# Redesigning a Small Binder for a Thioredoxin Fold Protein

What is the target, and what sits on it? The target is a thioredoxin fold domain-containing protein from *Halobaculum*, possibly one domain of a longer chain. It carries the Trp-Cys-Gly-Pro-Cys motif typical of thioredoxins. The binder is a minibinder of 89 residues, built from helices.

Has any of this been tested at the bench? No: the structures and the effects on binding are all computed by a model, not measured.

Target sequence: MSVRLKDFYADWCGPCKTQDPILEELEEEYPDVDFEKVDVEEEQDIANQYQVRSLPTLVVENDDGVVERFVGVTQREDIEEALSSAGA

Starting design: SEREEIIKEFLRVAKFLLKQEDAEVARDLLESFLGEDKWRKELKKLAKEAGEEVEEIFDELEDIAENMEDLEEIKKALRKIIKKLEKLQ

Modelled complex:
């Protein structure tokens, strides 16, 4: 089961900067999870596909599809629960 | 300078918002830039320190986010903001 976390962000998004260190710590602890940063200015088609309307937005997904979606700064505990649900 | 950085950032955001084809998406993305609580207060403080015209532009961005529902109206306001910002560079 391939587990992925998409972090939709922009350089001008202040709250995204609060989210970054949380994801960096989780990336070290979950080396089998693919943490992908998606710049909404450069990847507008992907942001539209995932219906991202505000930032930051985190999407946890696996081979079966989207498992969980978070809007706004999300604490590690909620992200970890979603990663576990996805198979991590 | 901090003034030049804020003007560049406002300009970058305004141009990005102008590309949006849905009013609600444009407003929600603008809200993400403006932020909440301490982030919004800090951005307003920086705009005020950058000068009267920059503070006015910040207030215009807030007005778009809070009060405009029509995409054409939003884009017209953004184009005016962009022109103001370009003159300040």
């Amino acid at each position: 089961m391939s587990v992925r976390l998409k972090d939709f962000y922009a350089d001008w998004c202040g709250p995204c900067k609060t989210q970054d260190p949380i994801l960096e710590e989780l990336e070290e602890e979950y080396p089998d999870v693919d943490f992908e940063k998606v710049d909404v200015e450069e990847e507008q088609d992907i942001a539209n596909q995932y219906q991202v309307r505000s930032l930051p937005t985190l999407v946890v997904e696996n081979d079966d599809g989207v498992v969980e979606r978070f809007v706004g700064v999300t604490q590690r505990e909620d992200i970890e629960e979603a990663l576990s649900s996805a198979g991590a | 300078s901090e003034r030049e950085e804020i003007i560049k950032e406002f300009l970058r955001v305004a141009k990005f918002l102008l590309k949006q084809e849905d009013a609600e998406v444009a407003r929600d993305l603008l809200e993400s830039f403006l932020g909440e609580d301490k982030w919004r207060k800090e951005l307003k403080k920086l705009a005020k320190e950058a000068g009267e015209e920059v503070e006015e532009i910040f207030d215009e961005l807030e007005d778009i986010a809070e009060n405009m529902e029509d995409l054409e109206e939003i884009k017209k306001a953004l184009r005016k903001i962009i022109k103001k910002l370009e003159k300040l560079q």

How does the starting design sit? Its first helix faces the target's Trp12. The binder's Glu9, Val13 and Phe16 all pack there, Phe16 also reaches the target's Val40, Glu41 and Gln44, and the binder's Arg12 forms salt bridges with the target's Asp11 and Glu41. From helix 2, Asp28 pairs with the target's Arg53, Leu29 and Ser32 meet the target's Leu55, and Phe33 adds another contact to Trp12. Ser32 also hydrogen-bonds to the backbone of Leu55. In helix 3, the binder's Trp39 lies against the target's Gly14 and Pro15.

Each mutant below is compared with the incumbent, the best design so far, which at first is this one.

## 1. F16L/L29V/F33W

Does F16L/L29V/F33W make this binder a better binder?

No, a much worse one, by prediction, and the incumbent stays. In the incumbent, Phe16 covers the target's Trp12, Val40, Glu41 and Gln44, Leu29 touches Leu55, and Phe33 touches Trp12. The model finds no reliable placement for the mutant, so its new contacts cannot be read. Two of the replacements shrink greasy side chains, which may cost contact area, but the three came together and none can be blamed alone.

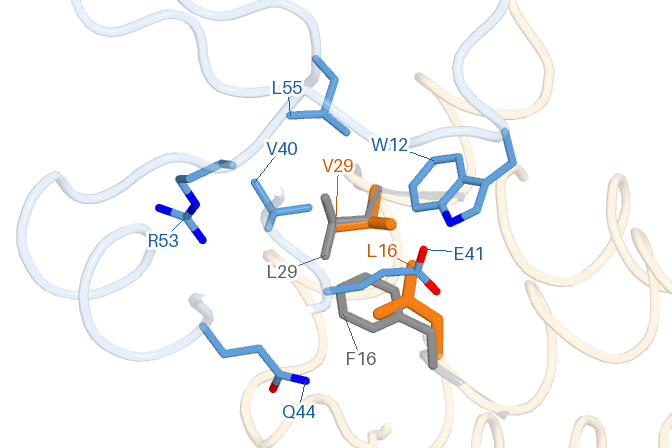
F16L and L29V laid onto the earlier design's pose, with the old side chains gray, the new ones orange and the target's residues blue, including Trp12, Val40, Glu41, Gln44, Arg53 and Leu55. The close-ups each come from a single predicted structure, whose polar contacts are dashed; the text follows the consensus of the predictions, so the two can differ.

## 2. R12F

If you can, please tell me: with the R12F mutant, does the binder become less sticky toward the target?

Yes, far less sticky, according to the prediction, so Arg12 stays. This helix 1 arginine forms salt bridges with two target acids, Asp11 and Glu41. Phenylalanine has no charge to offer them, which probably explains the loss. The mutant's own pose is too uncertain to show what the new ring would touch.

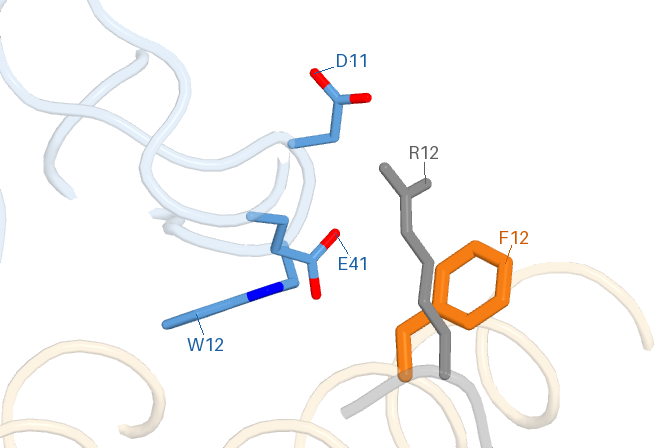
R12F beside the target's Asp11, Trp12 and Glu41.

## 3. V13Y

My supervisor asked me to check this, so I would be grateful for your help: is the V13Y mutant a better binder than the incumbent?

No, it is predicted to be a much poorer binder, and Val13 is kept. Valine is a compact, greasy residue in helix 1 that packs on the target's Trp12. Tyrosine is much larger and carries a polar hydroxyl, so it may simply not fit in valine's place. That remains a guess, since the model gives no dependable arrangement for the mutant.

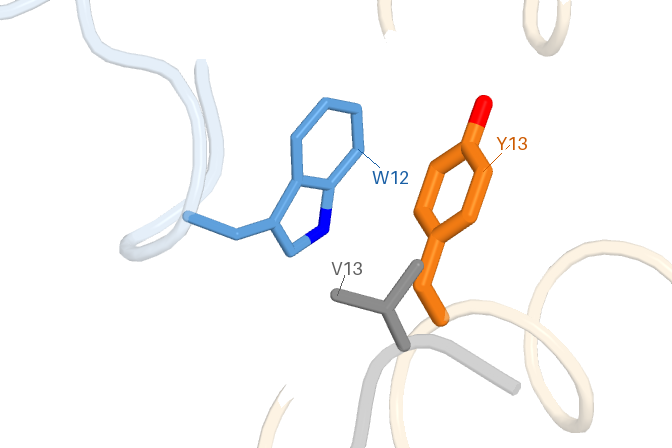
V13Y beside the target's Trp12.

## 4. F33P

Weaker or stronger: the binder with F33P?

Weaker, and by a wide margin, in the model's estimate; the incumbent holds. Phe33 sits in helix 2 and lays its aromatic ring on the target's Trp12. Proline tends to break helices, so this replacement could disturb the helix as well as remove the ring. No trustworthy pose emerges to show which matters more.

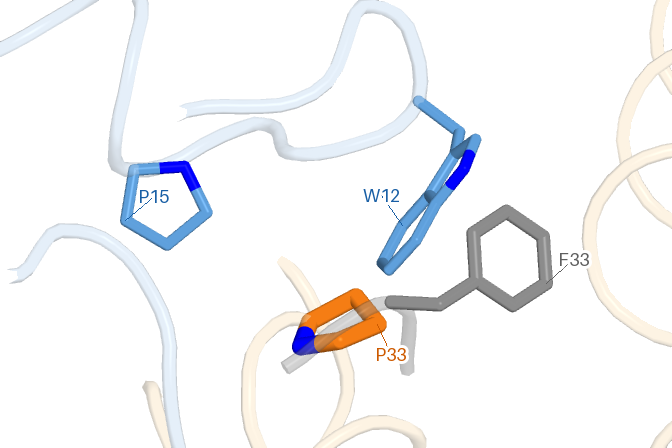
F33P beside the target's Trp12 and Pro15.

## 5. E9L/F16I/F33W

Does E9L/F16I/F33W disrupt the binder's association with the target?

Yes, association is predicted to be severely disrupted, and nothing is carried forward. All three positions touch the target's Trp12 in the incumbent, and Phe16 also spans Val40, Glu41 and Gln44. Isoleucine is smaller than phenylalanine and lacks its ring, so it may cover that patch less well. With three replacements at once and no settled pose, the share owed to each is unknown.

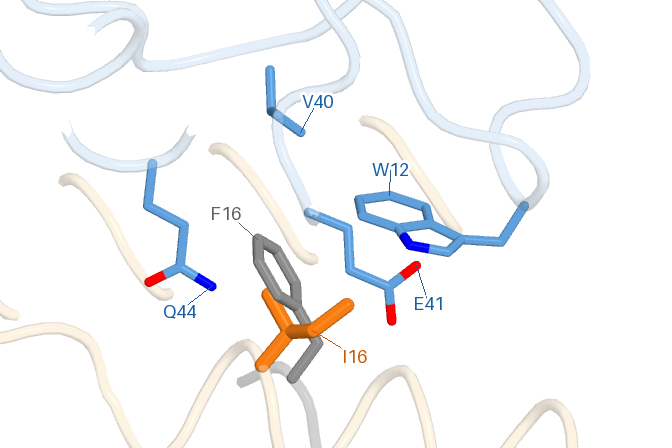
F16I beside the target's Trp12, Val40, Glu41 and Gln44.

## 6. R12K/F16M/L29M

Is R12K/F16M/L29M likely to make the binder stickier toward the target?

No, it is likely to be far less sticky, so the incumbent is unchanged. The replacements affect the binder's salt bridges to the target's Asp11 and Glu41, the broad Phe16 contact, and Leu29's contact with Leu55. Lysine keeps the positive charge of arginine, so charge alone does not account for the result. Losing the ring at position 16 may contribute, but the mutant's contacts are unresolved and the three effects cannot be separated.

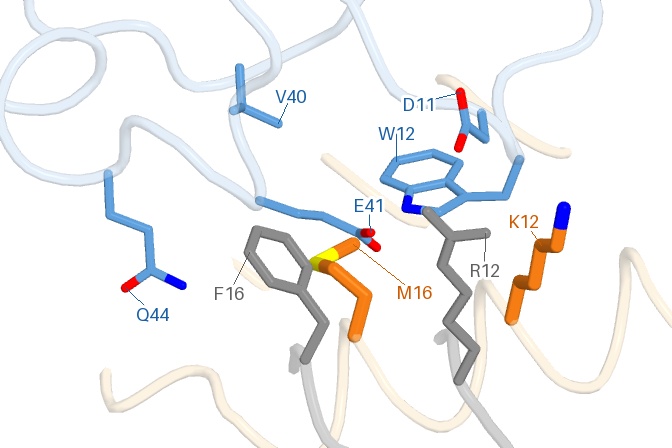
F16M and R12K beside the target's Asp11, Trp12, Val40, Glu41 and Gln44.

## 7. F33L

Does F33L make this binder a better binder?

No, a worse one, by prediction, though the drop is less severe than with F33P. The incumbent keeps Phe33. Leucine is still greasy and suits a helix, but it has no aromatic ring to set against the target's Trp12, which is a plausible reason for the loss. The model does not place the mutant firmly enough to check.

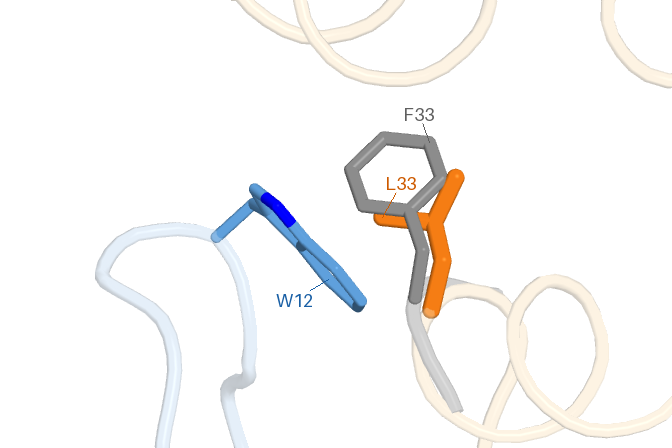
F33L beside the target's Trp12.

## 8. L29F

If you can, please tell me: with L29F, does the binder become less sticky toward the target?

No, it is predicted to become stickier, and Phe29 joins the incumbent. Leu29 touched only the target's Leu55. Phe29 packs on both Arg53 and Leu55, and its backbone hydrogen-bonds with that of Arg53. Nearby, the binder's Arg12 now packs on Trp12, Val25 on Arg53, and Ser32 gains a hydrogen bond to Ser54. The larger aromatic side chain probably offers more surface to this target loop.

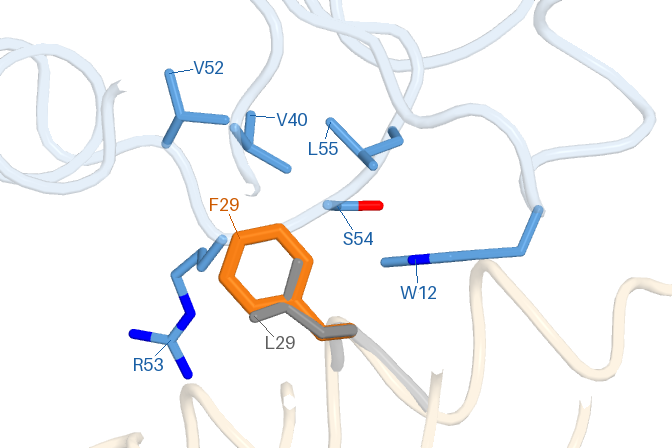
L29F beside the target's Trp12, Val40, Val52, Arg53, Ser54 and Leu55.

## 9. D28G/W39Q/E53D

My supervisor asked about this one too: is the D28G/W39Q/E53D mutant a better binder than the incumbent?

Yes, it is the better binder, by prediction, and all three replacements are carried forward. The contacts do not explain why. Asp28 gives up its salt bridge with the target's Arg53, and Gly28 only grazes Arg53 and Ser54. Trp39 packed on Gly14 and Pro15, whereas Gln39 keeps only Pro15. Position 53 of the binder, in helix 4, has no steady target contact before or after. Arg12's packing on Trp12 and Ser32's bond to Ser54 also disappear. The gain belongs to the set, not to any one member.

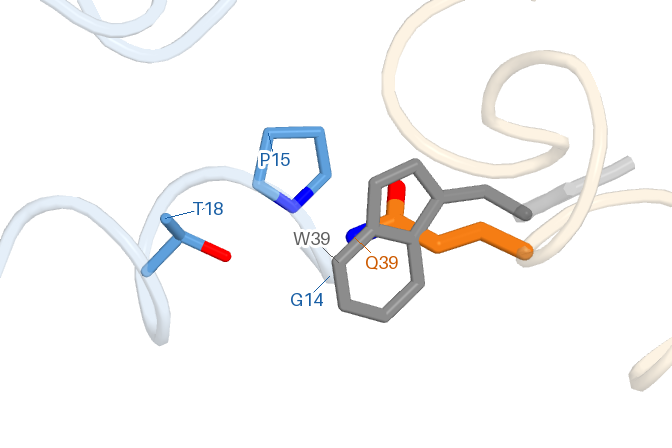
W39Q beside the target's Gly14, Pro15 and Thr18.

## 10. S32R/F33L/Q39L

Weaker or stronger: the binder with S32R/F33L/Q39L?

Much weaker, the model predicts, and the incumbent stands. Ser32 hydrogen-bonds to the backbone of the target's Leu55 and packs on it, Phe33 packs on Trp12, and Gln39 packs on Pro15. Arginine is far bulkier than serine and may crowd its site. F33L was already unfavorable alone in an earlier background, so the blame may be shared, and no clear pose settles it.

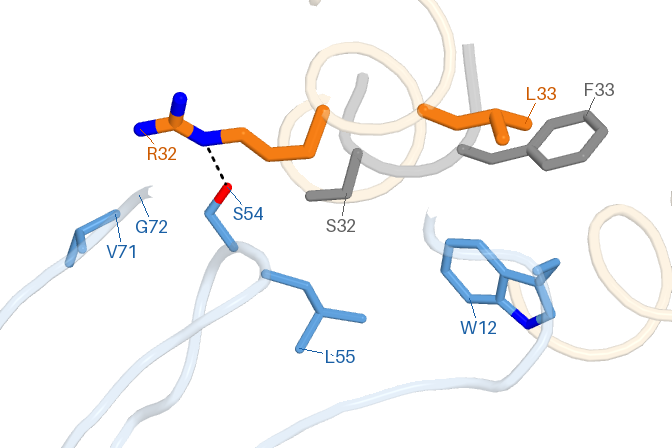
S32R and F33L beside the target's Trp12, Ser54, Leu55, Val71 and Gly72.

## 11. V25T

Does V25T disrupt the binder's association with the target?

No, association is predicted to be promoted, and Thr25 joins the incumbent. Val25, in helix 2, packed on the target's Arg53. Thr25 keeps that packing and adds a hydrogen bond to Arg53, while the binder's neighboring Glu24 now packs there too. Threonine is close to valine in size but has a hydroxyl, which likely suits a polar, charged partner.

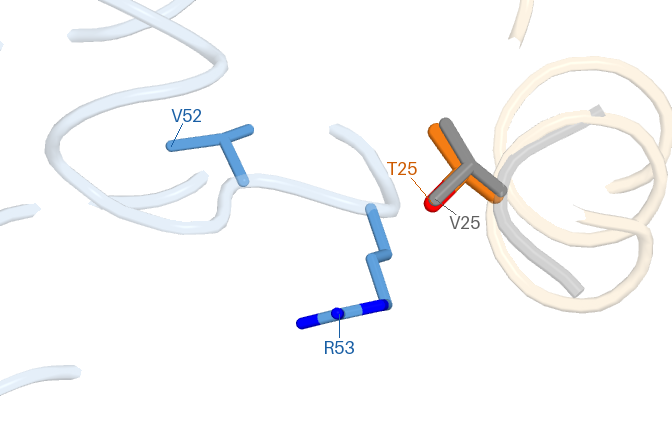
V25T beside the target's Val52 and Arg53.

## 12. S32F

Is S32F likely to make the binder stickier toward the target?

No, it is likely to be far less sticky, so Ser32 remains. The serine is small, packs on the target's Leu55 and hydrogen-bonds to its backbone. Phenylalanine cannot make that side-chain bond, and its bulk is probably hard to accommodate here. The prediction offers no firm pose to confirm this.

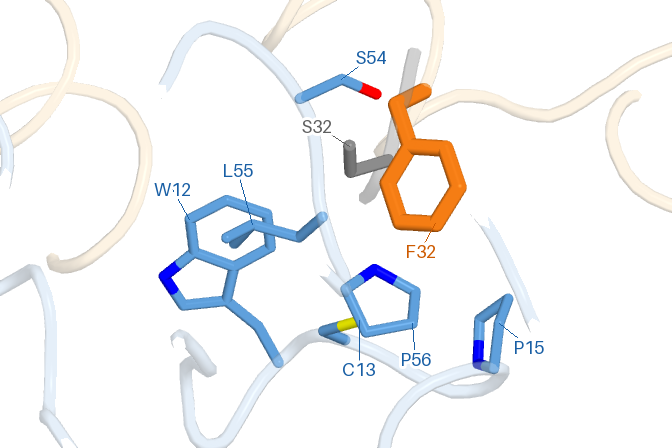
S32F beside the target's Trp12, Cys13, Pro15, Ser54, Leu55 and Pro56.

## 13. E9A/T25Q/S32M

Does E9A/T25Q/S32M make this binder a better binder?

No, a far worse one, by prediction, and none of it is kept. Here the new contacts can be read. Ala9 loses Glu9's contact with the target's Trp12. Gln25 still packs on and hydrogen-bonds to Arg53, and adds a bond to its backbone. Met32 moves to Trp12 and Cys13, giving up Leu55. Elsewhere, the binder's Glu24 loses its packing and salt bridge with Arg53, and Phe29 loses Val52. Two small gains, Val13's backbone bonding to Glu41 and Lys19 packing on Gln44, evidently do not compensate. The weakened hold on Arg53's charge may matter, but no single replacement is isolated.

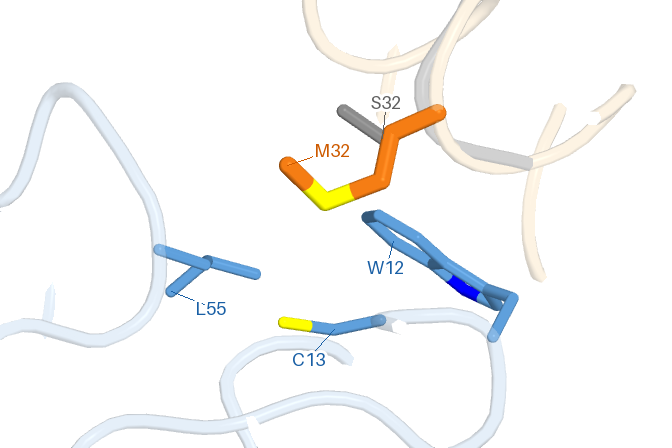
S32M, with the old binder laid onto the new pose, beside the target's Trp12, Cys13 and Leu55.

## 14. E9L/D22E/S32A

With the E9L/D22E/S32A mutant, does the binder become less sticky toward the target?

No, it is predicted to become stickier, and all three replacements are carried forward. Leu9 barely meets the target's Trp12, where Glu9 had packed. Glu22, in a loop, preserves Asp22's salt bridge with Arg53. Ala32 loses serine's hydrogen bond but packs on both Cys13 and Leu55. Gln39 gains a hydrogen bond to the backbone of Gly14, while Phe29 loses its packing on Trp12 and its backbone bond with Arg53. Alanine's small size may suit position 32, yet these mixed contacts do not fully explain the gain.

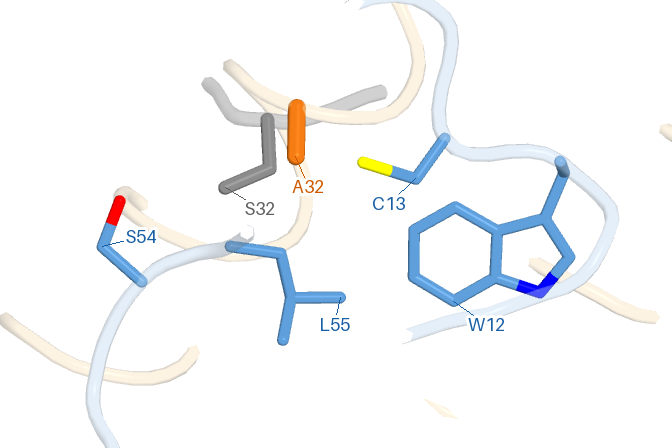
S32A beside the target's Trp12, Cys13, Ser54 and Leu55.

## 15. Q39E

One more to check, please: is the Q39E mutant a better binder than the incumbent?

No, they are predicted to be on par, and Gln39 stays. Both side chains pack on the target's Gly14, but Glu39 lacks glutamine's hydrogen bond to the Gly14 backbone. The two are nearly the same size, which may be why so little changes. That bond does not appear to be decisive.

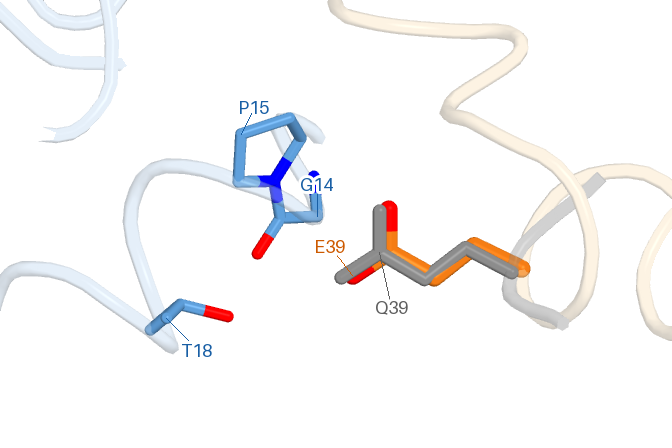
Q39E beside the target's Gly14, Pro15 and Thr18.

## 16. G28N/K41R/K45R

Weaker or stronger: the binder with G28N/K41R/K45R?

Neither, by prediction, so the incumbent is retained. Asn28 does more than Gly28, hydrogen-bonding to the backbone of the target's Arg53 and packing on Ser54. In exchange, the binder's Glu24 stops packing on Arg53, Phe29 leaves Val52 and Ala32 leaves Leu55. These gains and losses may cancel out. Positions 41 and 45, in helix 3, have no steady target contact either way.

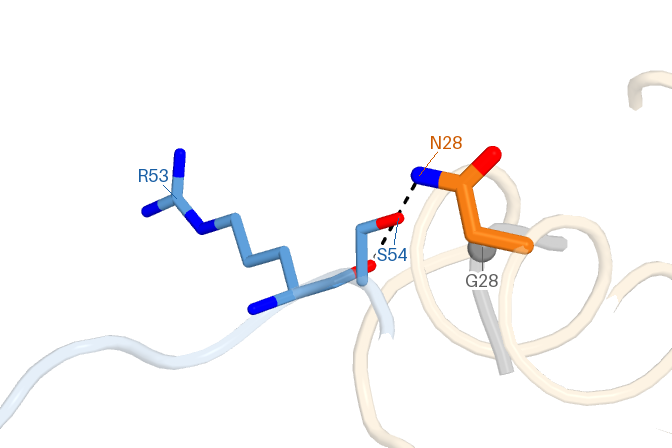
G28N beside the target's Arg53 and Ser54.

## 17. L9Q/E24D/A32M

Does L9Q/E24D/A32M disrupt the binder's association with the target?

Yes, strongly, according to the prediction, and the incumbent is unchanged. Asp24 loses both the packing and the salt bridge that Glu24 made with the target's Arg53, perhaps because its side chain is shorter. Gln9 has no steady contact. Met32 touches Trp12, Cys13 and Leu55, one more residue than Ala32, yet the mutant still falls far behind. Arg12's salt bridge with Asp11, Phe29's contact with Val52 and Gln39's bond to Gly14 vanish as well, outweighing new contacts from Lys19 to Gln44 and Phe29 to Trp12. The three replacements remain entangled.

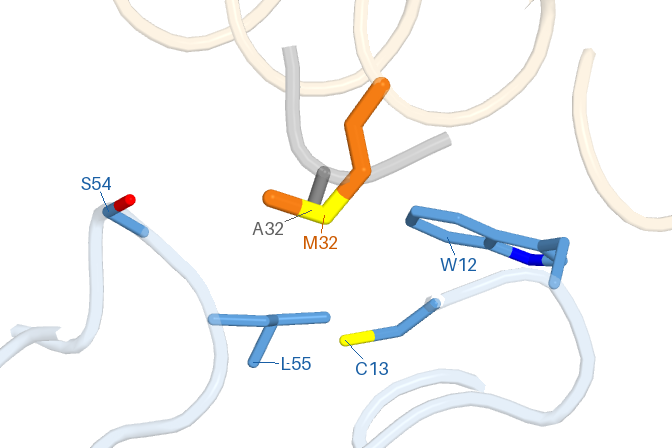
A32M beside the target's Trp12, Cys13, Ser54 and Leu55.

## Which design comes out on top?

It is the mutant from question 14, which is predicted to bind far better than the starting design. It differs from the start by E9L, D22E, V25T, D28G, L29F, S32A, W39Q and E53D.

Final design: SEREEIIKLFLRVAKFLLKQEEAETARGFLEAFLGEDKQRKELKKLAKEAGEDVEEIFDELEDIAENMEDLEEIKKALRKIIKKLEKLQ

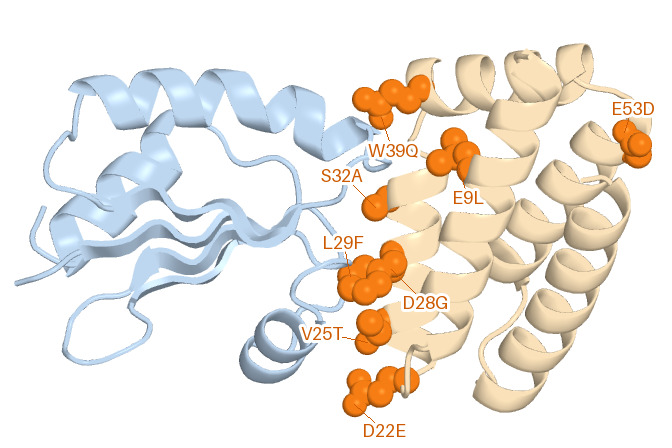
The whole final complex, with the target pale blue, the binder pale orange and the side chains that differ from the start shown as orange spheres.

## What does this target want from a binder?

Around the target's Trp12, the predictions favor compact or aromatic greasy residues: valine at binder position 13 and phenylalanine at 16 and 33. Tyrosine at 13 and proline or leucine at 33 each fare worse alone. Every change at 16 also fares badly, though always in company. Beside them, Arg12 answers the target's acids, Asp11 and Glu41. Phenylalanine there is clearly unfavorable, while lysine was only tried with other changes.

Around the target's Arg53, the predictions favor acids at binder positions 22 and 24 and threonine at 25. Shortening Glu24 to aspartate coincides with a large loss, but not in isolation. Phenylalanine at 29 is the best-supported choice for the stretch from Val52 to Leu55, since it helps on its own.

Position 32, near Cys13 and Leu55, seems to want a small side chain. Serine and alanine both appear in leading designs, phenylalanine fails alone, and arginine and methionine appear only in mutants that fare far worse. Position 39, near Gly14, accepts glutamine or glutamate about equally.

What should be avoided? Bulk at 32, loss of the ring at 33 and loss of the charge at 12. More contacts alone are no guarantee, either: some mutants gain them and are still predicted to bind no better, or worse.